User: The target is an AMP-binding enzyme from Burkholderiales, possibly just one domain of it: SNIYPREVEEKVLAHPAIAEAVVLGVPDPVWGEVGVMVCVLRPGETLEEEALLAWLGSRMARYKLPRQVFFWDALPRSGYGKITKKLVREALRERGCLAPA

The starting binder is a nanobody: EVQLVESGGGLVQAGGSLRLSCAASGSISRFSYQRWYRQAPGKQRELVASIDRFGIIAYVDSVKGRFTISRDNAENTLYLQMNSLKPEDTAVYYCWDQPSGRNSEAYWGQGTQVTVSS

Structure prediction before any mutation:
């Protein structure tokens, strides 16, 4: 698998418009697994997916970039207030953001 | 909102060709992630071909060399050229589109029937 969640999360969180970010692998019938990134922008900020990917591309190898990027108003949290990749994956599925297997 | 409409399906003899189209009613970004799926009777829907936001194309093994995915962003249309068709290609074919941008949800077409006779 060519999924680099921690490295991509660390780089994207350096972007001044990004408040939160989660990168996770999701199943893919051709590649086995592909990277998906979900971002929350800081209040009042705007950022297009293309601009974010270009910004990341100048800071890391292109093959590490996630294949999908989503911008949400907030990330899902557990009853203890923790963001988990399980909750984010479930939210992606519920929103229809994951390609069927 | 985006609506996707497939066309180009039909009945064809084995070895024949069909070209499927998927027209979008709304504006589609050239950076959309697009796929064709198919579902044969009694089977799960399966991926056939994809073209990602970077233009990288992938196919499942069963169609490699026979099917070609392409898109025309000026016409808001996704294509699947199907050559050397086999009876096992018989299915309802669906286009799937994940536009870029905020509030981007995936959209499905209604499907078009492809029947390949032996």
């Amino acid at each position: 698998s060519n999924i680099y969640p921690r490295e991509v999360e660390e780089k994207v969180l350096a972007h001044p418009a990004i408040a939160e970010a989660v990168v996770l692998g999701v199943p893919d019938p051709v590649w086995g697994e592909v990277g998906v990134m979900v971002c929350v922008l800081r209040p009042g900020e705007t950022l297009e997916e293309e601009a974010l990917l270009a910004w990341l591309g100048s800071r890391m190898a292109r093959y590490k970039l996630p294949r999908q990027v989503f911008f949400w108003d907030a990330l899902p949290r557990s009853g203890y207030g923790k963001i988990t990749k399980k909750l984010v994956r479930e939210a992606l599925r519920e929103r229809g953001c994951l390609a069927p297997a | 909102e985006v609506q996707l409409v497939e066309s180009g399906g039909g009945l064809v003899q084995a070895g024949g060709s069909l070209r499927l189209s998927c027209a979008a009613s709304g504006s589609i970004s050239r950076f959309s992630y697009q796929r064709w799926y198919r579902q044969a009777p009694g089977k799960q829907r399966e991926l056939v071909a994809s073209i990602d936001r970077f233009g990288i194309i992938a196919y499942v093994d069963s169609v490699k060399g026979r099917f070609t995915i392409s898109r025309d962003n000026a016409e808001n249309t996704l294509y699947l050229q199907m050559n050397s068709l086999k009876p096992e290609d018989t299915a309802v074919y669906y286009c799937w589109d994940q536009p870029s941008g905020r509030n981007s949800e995936a959209y499905w077409g209604q499907g078009t029937q492809v029947t390949v006779s032996s």

How does it sit on the target?

Model: The prediction cannot place it with confidence. Every structure and binding effect discussed here comes from computation rather than experiment. Residues are numbered sequentially along each chain, not by an antibody scheme.

User: What does F54->Y do in the binder's CDR2?

Model: It is predicted to stabilize the complex and becomes the working design. A definite pose appears, with Y54 lying against target L53, R62 and L65 and hydrogen bonding to the backbone of target P66. The added hydroxyl plausibly anchors the ring at a specific point on this partly nonpolar patch.

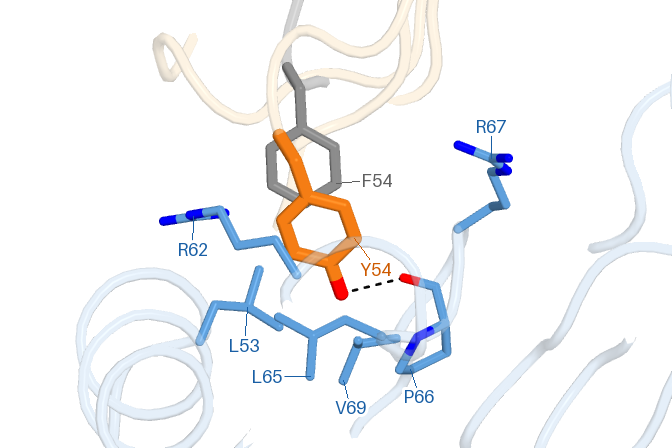
F54->Y near target L53, R62, L65 and P66, with the old side chain gray, the new one orange and target residues blue. Here and below, any dashes link polar atoms that lie close in one sampled model; the text counts only contacts that most of the models share.

User: What about D52->Q, also in CDR2?

Model: This mutant is predicted to bind more weakly, so D52 stays. The aspartate forms a salt bridge with target R67, whereas with glutamine no reliable pose emerges. A longer, uncharged side chain seems a poor partner for that arginine.

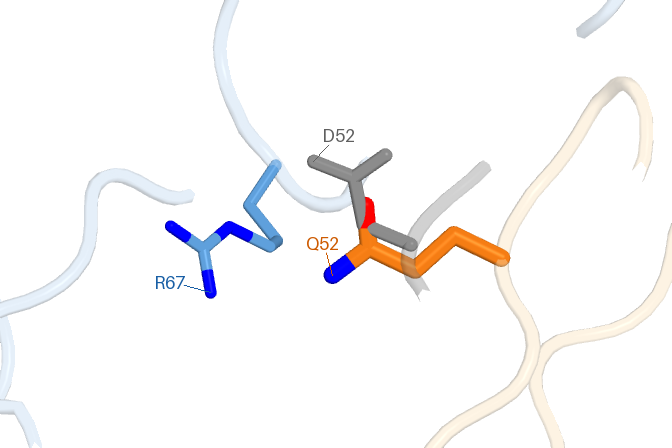
D52->Q beside target R67.

User: And D52->G?

Model: The modelled interaction gets weaker, and the edit is dropped. Glycine gives up the bridge to target R67 and makes no lasting contact. The nanobody also repositions, with its R35 trading a salt bridge to target D28 for a hydrogen bond to Q68. Both substitutions suggest that D52's charge helps hold the pose.

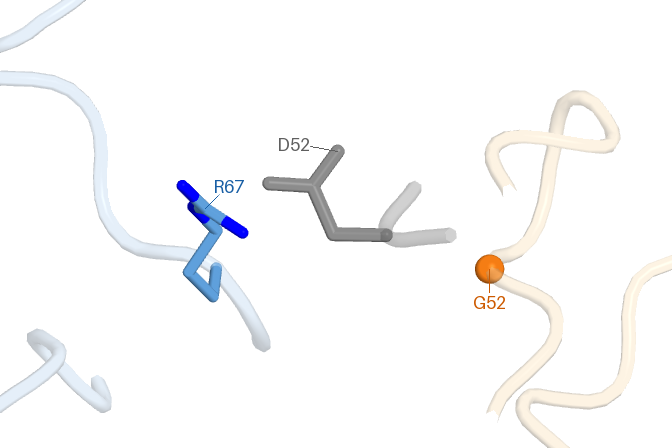
D52->G beside target R67.

User: How does the neighboring edit R53->W fare?

Model: It is predicted to be deleterious and is not kept. Binder R53 pairs with E49 on a target helix. Tryptophan rests against target E49, L53 and R67, and binder R30 gains a bridge to target E50, but these gains apparently cannot replace the original charge pair.

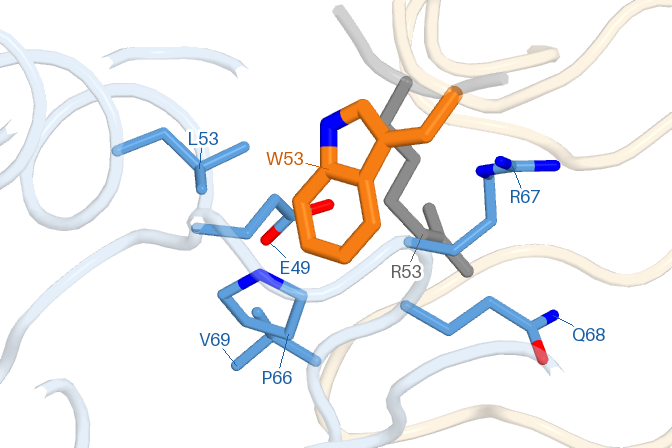
R53->W among target E49, L53 and R67.

User: What if the charge is reversed, with R53->E?

Model: That is predicted to destabilize the complex greatly, so R53 remains. The bridge to target E49 goes, and the placement becomes uncertain. Two carboxylates facing each other would repel, which may explain why this costs more than tryptophan.

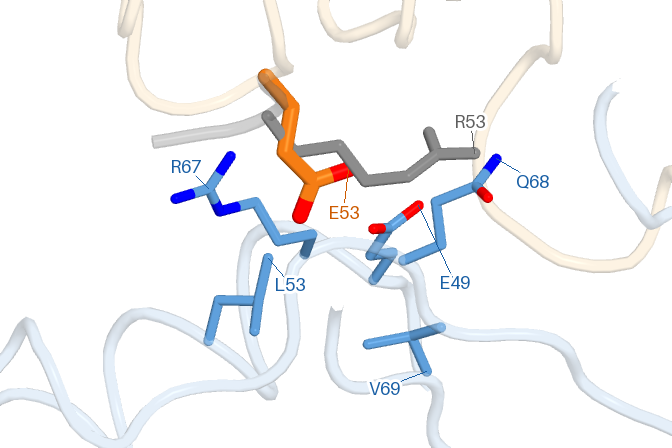
R53->E near target E49 and R67.

User: What happens with I56->Q in CDR2?

Model: The edit is predicted to be neutral, and the working design keeps I56. Isoleucine only grazes target R67, while glutamine hydrogen bonds to it. The new bond may merely replace ones both groups could make with water.

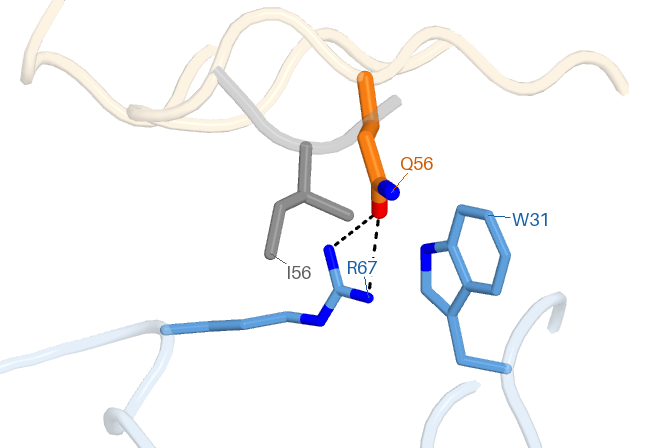
I56->Q near target W31 and R67.

User: What about Y33->F in CDR1 together with R102->Y in CDR3?

Model: This mutant is predicted to bind more tightly, and both edits carry forward. Binder Y33 touched target Q68, and F33 reaches V34 and R67 as well. Binder R102 only skimmed target L41, F71 and D73, whereas Y102 sits against F71 and hydrogen bonds to the backbone of target L47. The pose adjusts, adding a bridge from binder R53 to target E50. Both rings plausibly suit their nonpolar neighbors, but the credit cannot be divided.

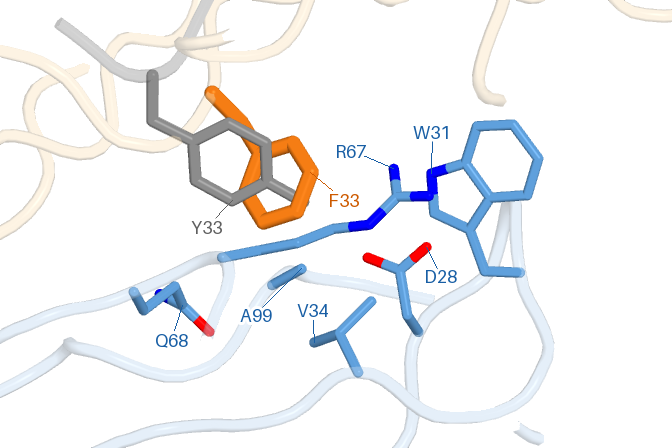
Y33->F near target V34, R67 and Q68.

User: And R30->G in CDR1 with D52->Y?

Model: The modelled interaction gets weaker, so neither is adopted. Two salt bridges vanish, binder R30 with target E48 and binder D52 with target R67. G30 holds no contact, while Y52 hydrogen bonds to target D28 and leans on W31 and R67 in an altered pose. The result fits the earlier losses at position 52, though the glycine may contribute.

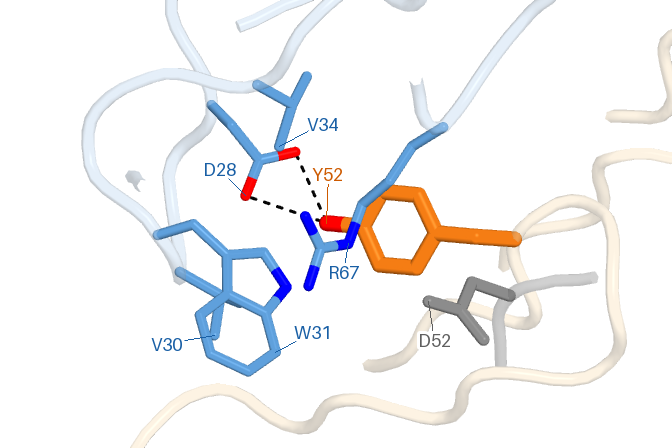
D52->Y near target D28, W31 and R67.

User: How about Y54->D combined with W96->G in CDR3?

Model: The pair is predicted to be strongly deleterious and is discarded. Binder Y54 had bonded to the target's P66 backbone and touched R67, while binder W96 lay against target A99 and P100. Without them, no convincing pose remains. Removing two large rings probably strips away much buried surface, though either edit could dominate.

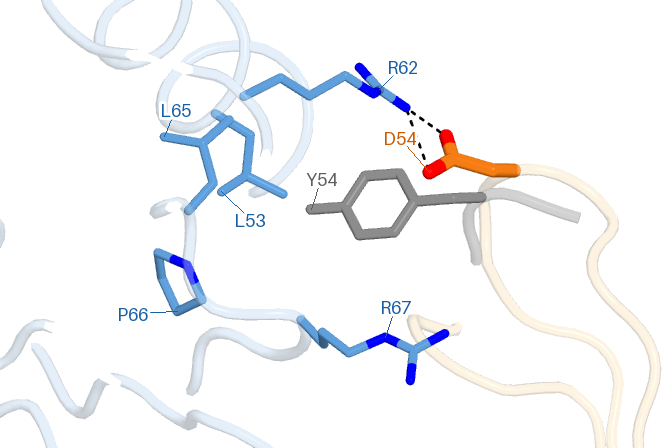
Y54->D near target R62, L65, P66 and R67.

User: What does I57->T do in CDR2?

Model: It is predicted to be beneficial and joins the working design. Isoleucine had no persistent contact, and threonine merely brushes target W31. Elsewhere, binder F33 gains contact with target W31 and binder R35 bonds to the target's P100 backbone, while other contacts lapse. The effect may be indirect, as the residue's own contacts do not explain it.

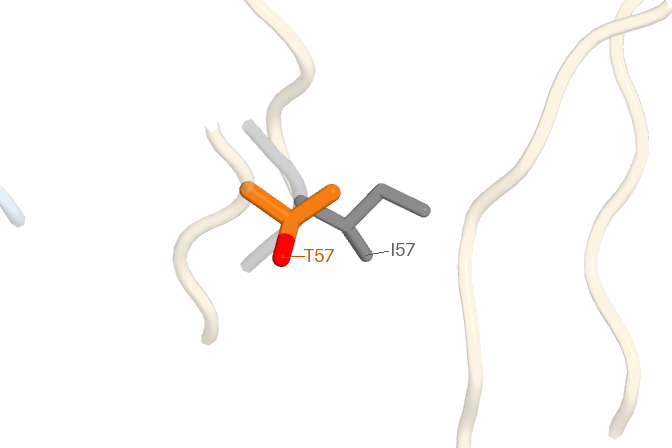
I57->T, with no target residue close enough to be drawn.

User: And F33->A?

Model: This mutant is predicted to bind far more weakly, so F33 stays. Its ring spans target W31 and Q68, whereas alanine scarcely reaches Q68. Binder S50 also loses touch with target W31. A methyl group probably leaves a gap where the ring fitted.

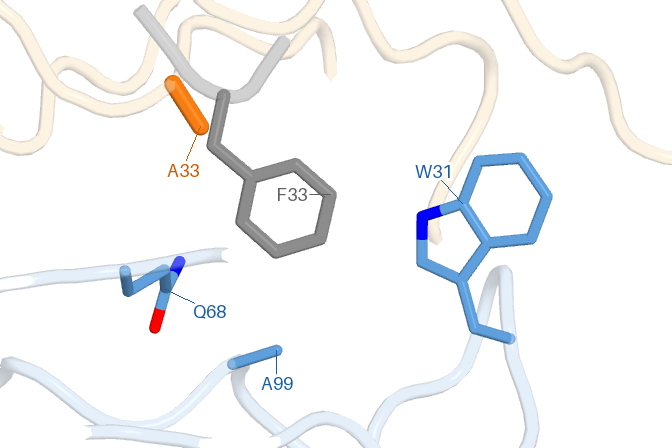
F33->A near target W31 and Q68.

User: What about F31->K in CDR1?

Model: The modelled interaction stays about the same, and F31 is retained. Both side chains lie against target E50, and lysine adds a salt bridge to it. However, binder R35 and W96 lose their contacts with target P100, so gains and losses may cancel.

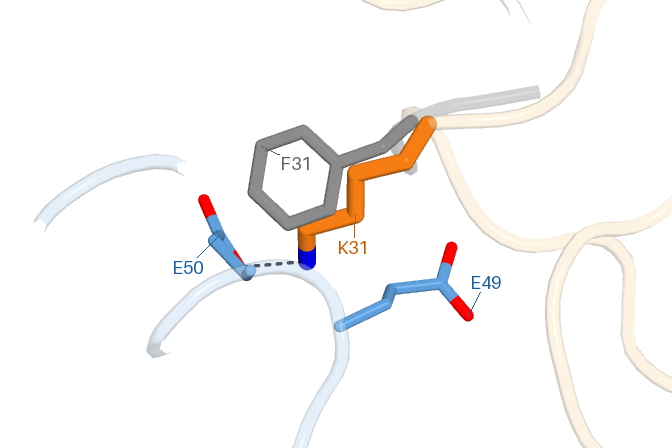
F31->K beside target E49 and E50.

User: What comes of D52->Y together with Y102->R?

Model: They are predicted to destabilize the complex severely, and both are rejected. Binder Y52 bonds to target D28 but forfeits the R67 bridge. Binder R102 bridges to target D73 and still touches L41, but loses the F71 contact and the bond to the target's L47 backbone. The new polar contacts seem poor substitutes, although the two effects cannot be separated.

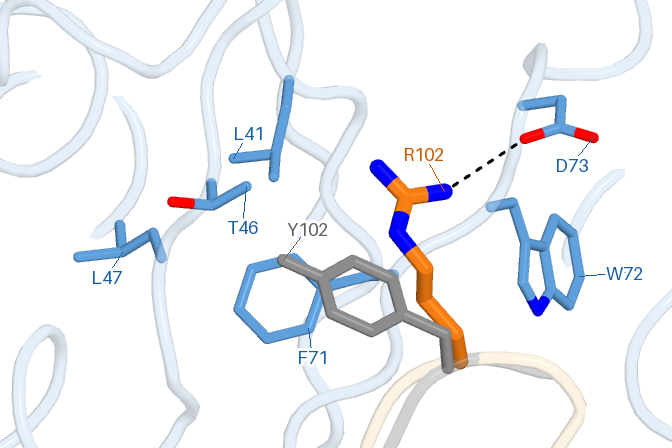
Y102->R near target L41, L47, F71 and D73.

User: And I56->D with A106->Q in CDR3?

Model: The modelled interaction gets stronger, and both enter the working design. Binder I56 only grazed target W31 and R67, but D56 forms a salt bridge with target R62. Binder A106 hardly met target G96, while the longer Q106 hydrogen bonds to the backbone of target G96 and L98. Binder Q98 also gains bonds to target Q68 and the C97 backbone. Each edit turns a marginal contact into a matched polar one, so either or both may help.

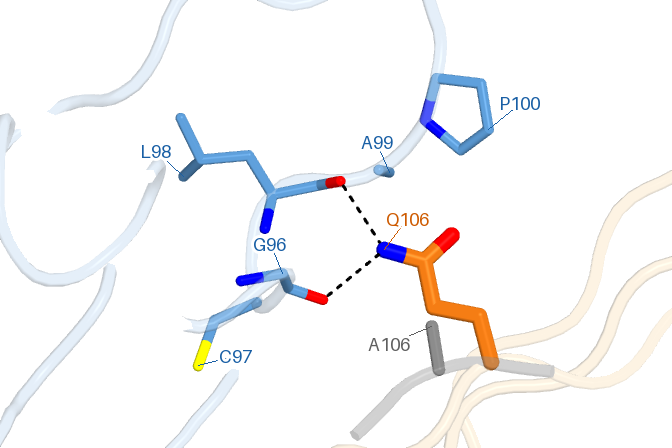
A106->Q beside target G96, C97 and L98.

User: What does Y102->L do?

Model: It is predicted to be highly deleterious, so Y102 remains. Leucine still touches target F71 but loses both the packing and the backbone hydrogen bond with target L47. Nearby, binder G101 loses its backbone pairing with target V69 and F71, and binder S100 its bond to target E49. Tyrosine seems to hold CDR3 against the target's strand in a way that hydrophobicity alone cannot.

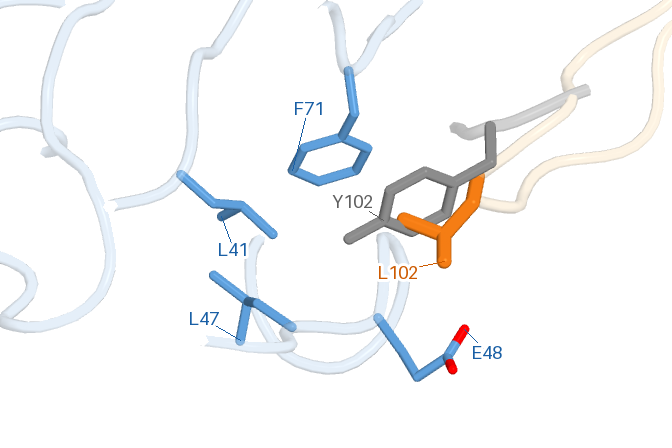
Y102->L near target L41, L47 and F71.

User: How does F31->Y compare?

Model: The predicted effect is negligible, and the edit is left out. Binder F31 touches target E50, while tyrosine makes no consistent contact. Since lysine was also neutral, this position probably contributes little.

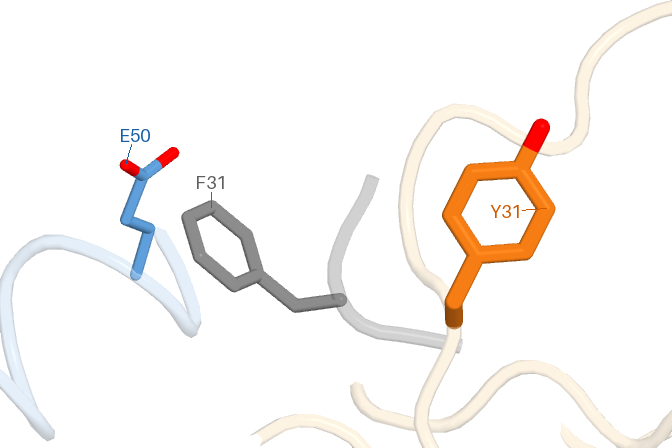
F31->Y near target E50.

User: What about Y54->I and Y59->F, both in CDR2?

Model: The mutant is predicted to bind more weakly, so both tyrosines stay. Binder I54 still touches target R62 and bonds to it through its own backbone, but loses target L65 and the hydrogen bond to P66. Position 59 only skims target V30 with either ring. That points to position 54 as the likelier cause, without isolating it.

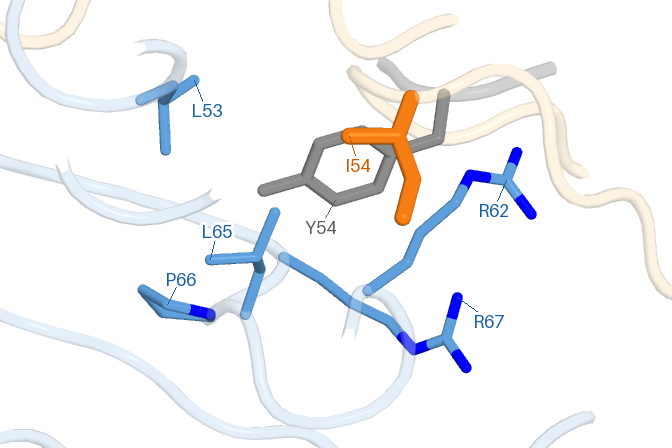
Y54->I near target R62, L65 and P66.

User: And P99->T in CDR3?

Model: It is predicted to stabilize the complex and is carried forward. Neither side chain maintains contact with the target. In CDR1, binder S32 gains a hydrogen bond to target Q68, and binder R30 replaces F31 against target E50. Removing proline's constraint may let the loops settle differently, but the contacts give no direct explanation.

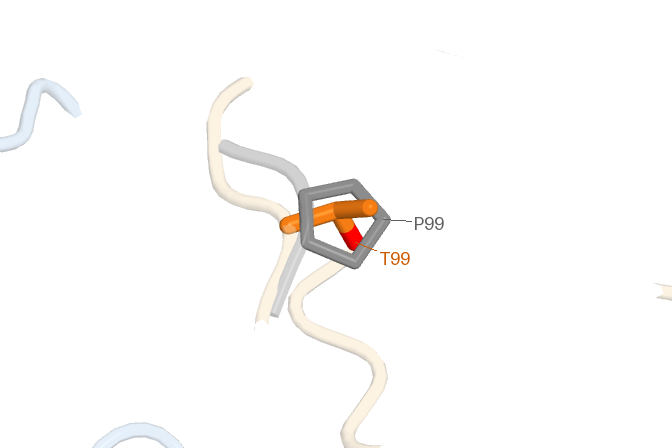
P99->T, with no target residue near enough to be drawn.

User: What happens with S104->P in CDR3?

Model: The edit is predicted to be neutral, so S104 stays. Serine touches target F70 and C97, and proline keeps only F70. The position apparently tolerates a rigid residue without benefiting from it.

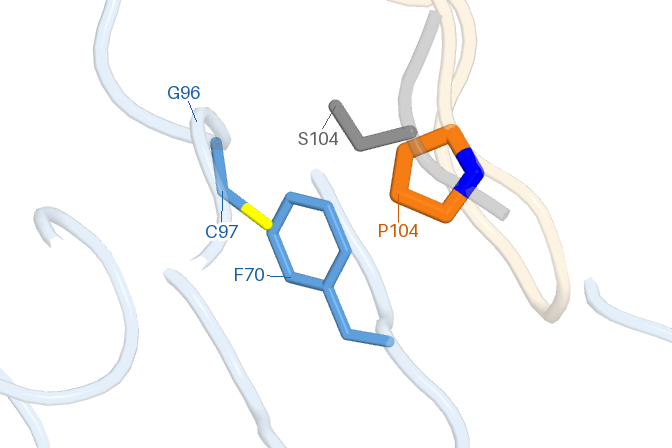
S104->P near target F70 and C97.

User: Which design comes out best overall?

Model: The one carrying Y33->F, F54->Y, I56->D, I57->T, P99->T, R102->Y and A106->Q: EVQLVESGGGLVQAGGSLRLSCAASGSISRFSFQRWYRQAPGKQRELVASIDRYGDTAYVDSVKGRFTISRDNAENTLYLQMNSLKPEDTAVYYCWDQTSGYNSEQYWGQGTQVTVSS

It is predicted to bind far more tightly than the starting design, and its interface is modelled with confidence.

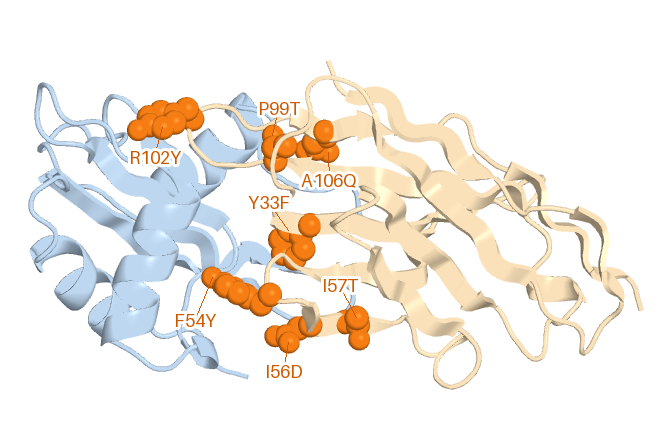
The whole final complex, with the target pale blue, the binder pale orange and side chains that differ from the start as orange spheres.

User: So what does this target want from a binder?

Model: The predictions favor matched charges in CDR2: an aspartate at binder position 52 for target R67, and an arginine at 53 for target E49 and E50. An aspartate at 56 pairs with target R62, though its benefit is seen only alongside Q106, which bonds to the target's G96 and L98 backbone.

They also favor three aromatic anchors. Binder F33 fills the space among target W31, V34, R67 and Q68. Binder Y54 and Y102 each combine ring packing with a hydrogen bond to the target's backbone, at P66 and L47 respectively. In support, binder G101 pairs with the target strand at V69 and F71, binder R35 bridges to target D28, and binder W96 covers target A99 and P100, though none of these is changed on its own.

Threonines at binder positions 57 and 99 are favored, apparently indirectly, while positions 31 and 104 tolerate the substitutions tried. The predictions argue against removing the charge at 52, removing or reversing it at 53, and swapping the aromatic anchors for small or aliphatic side chains. An extra hydrogen bond or salt bridge does not by itself ensure tighter predicted binding, especially when it displaces an existing anchor.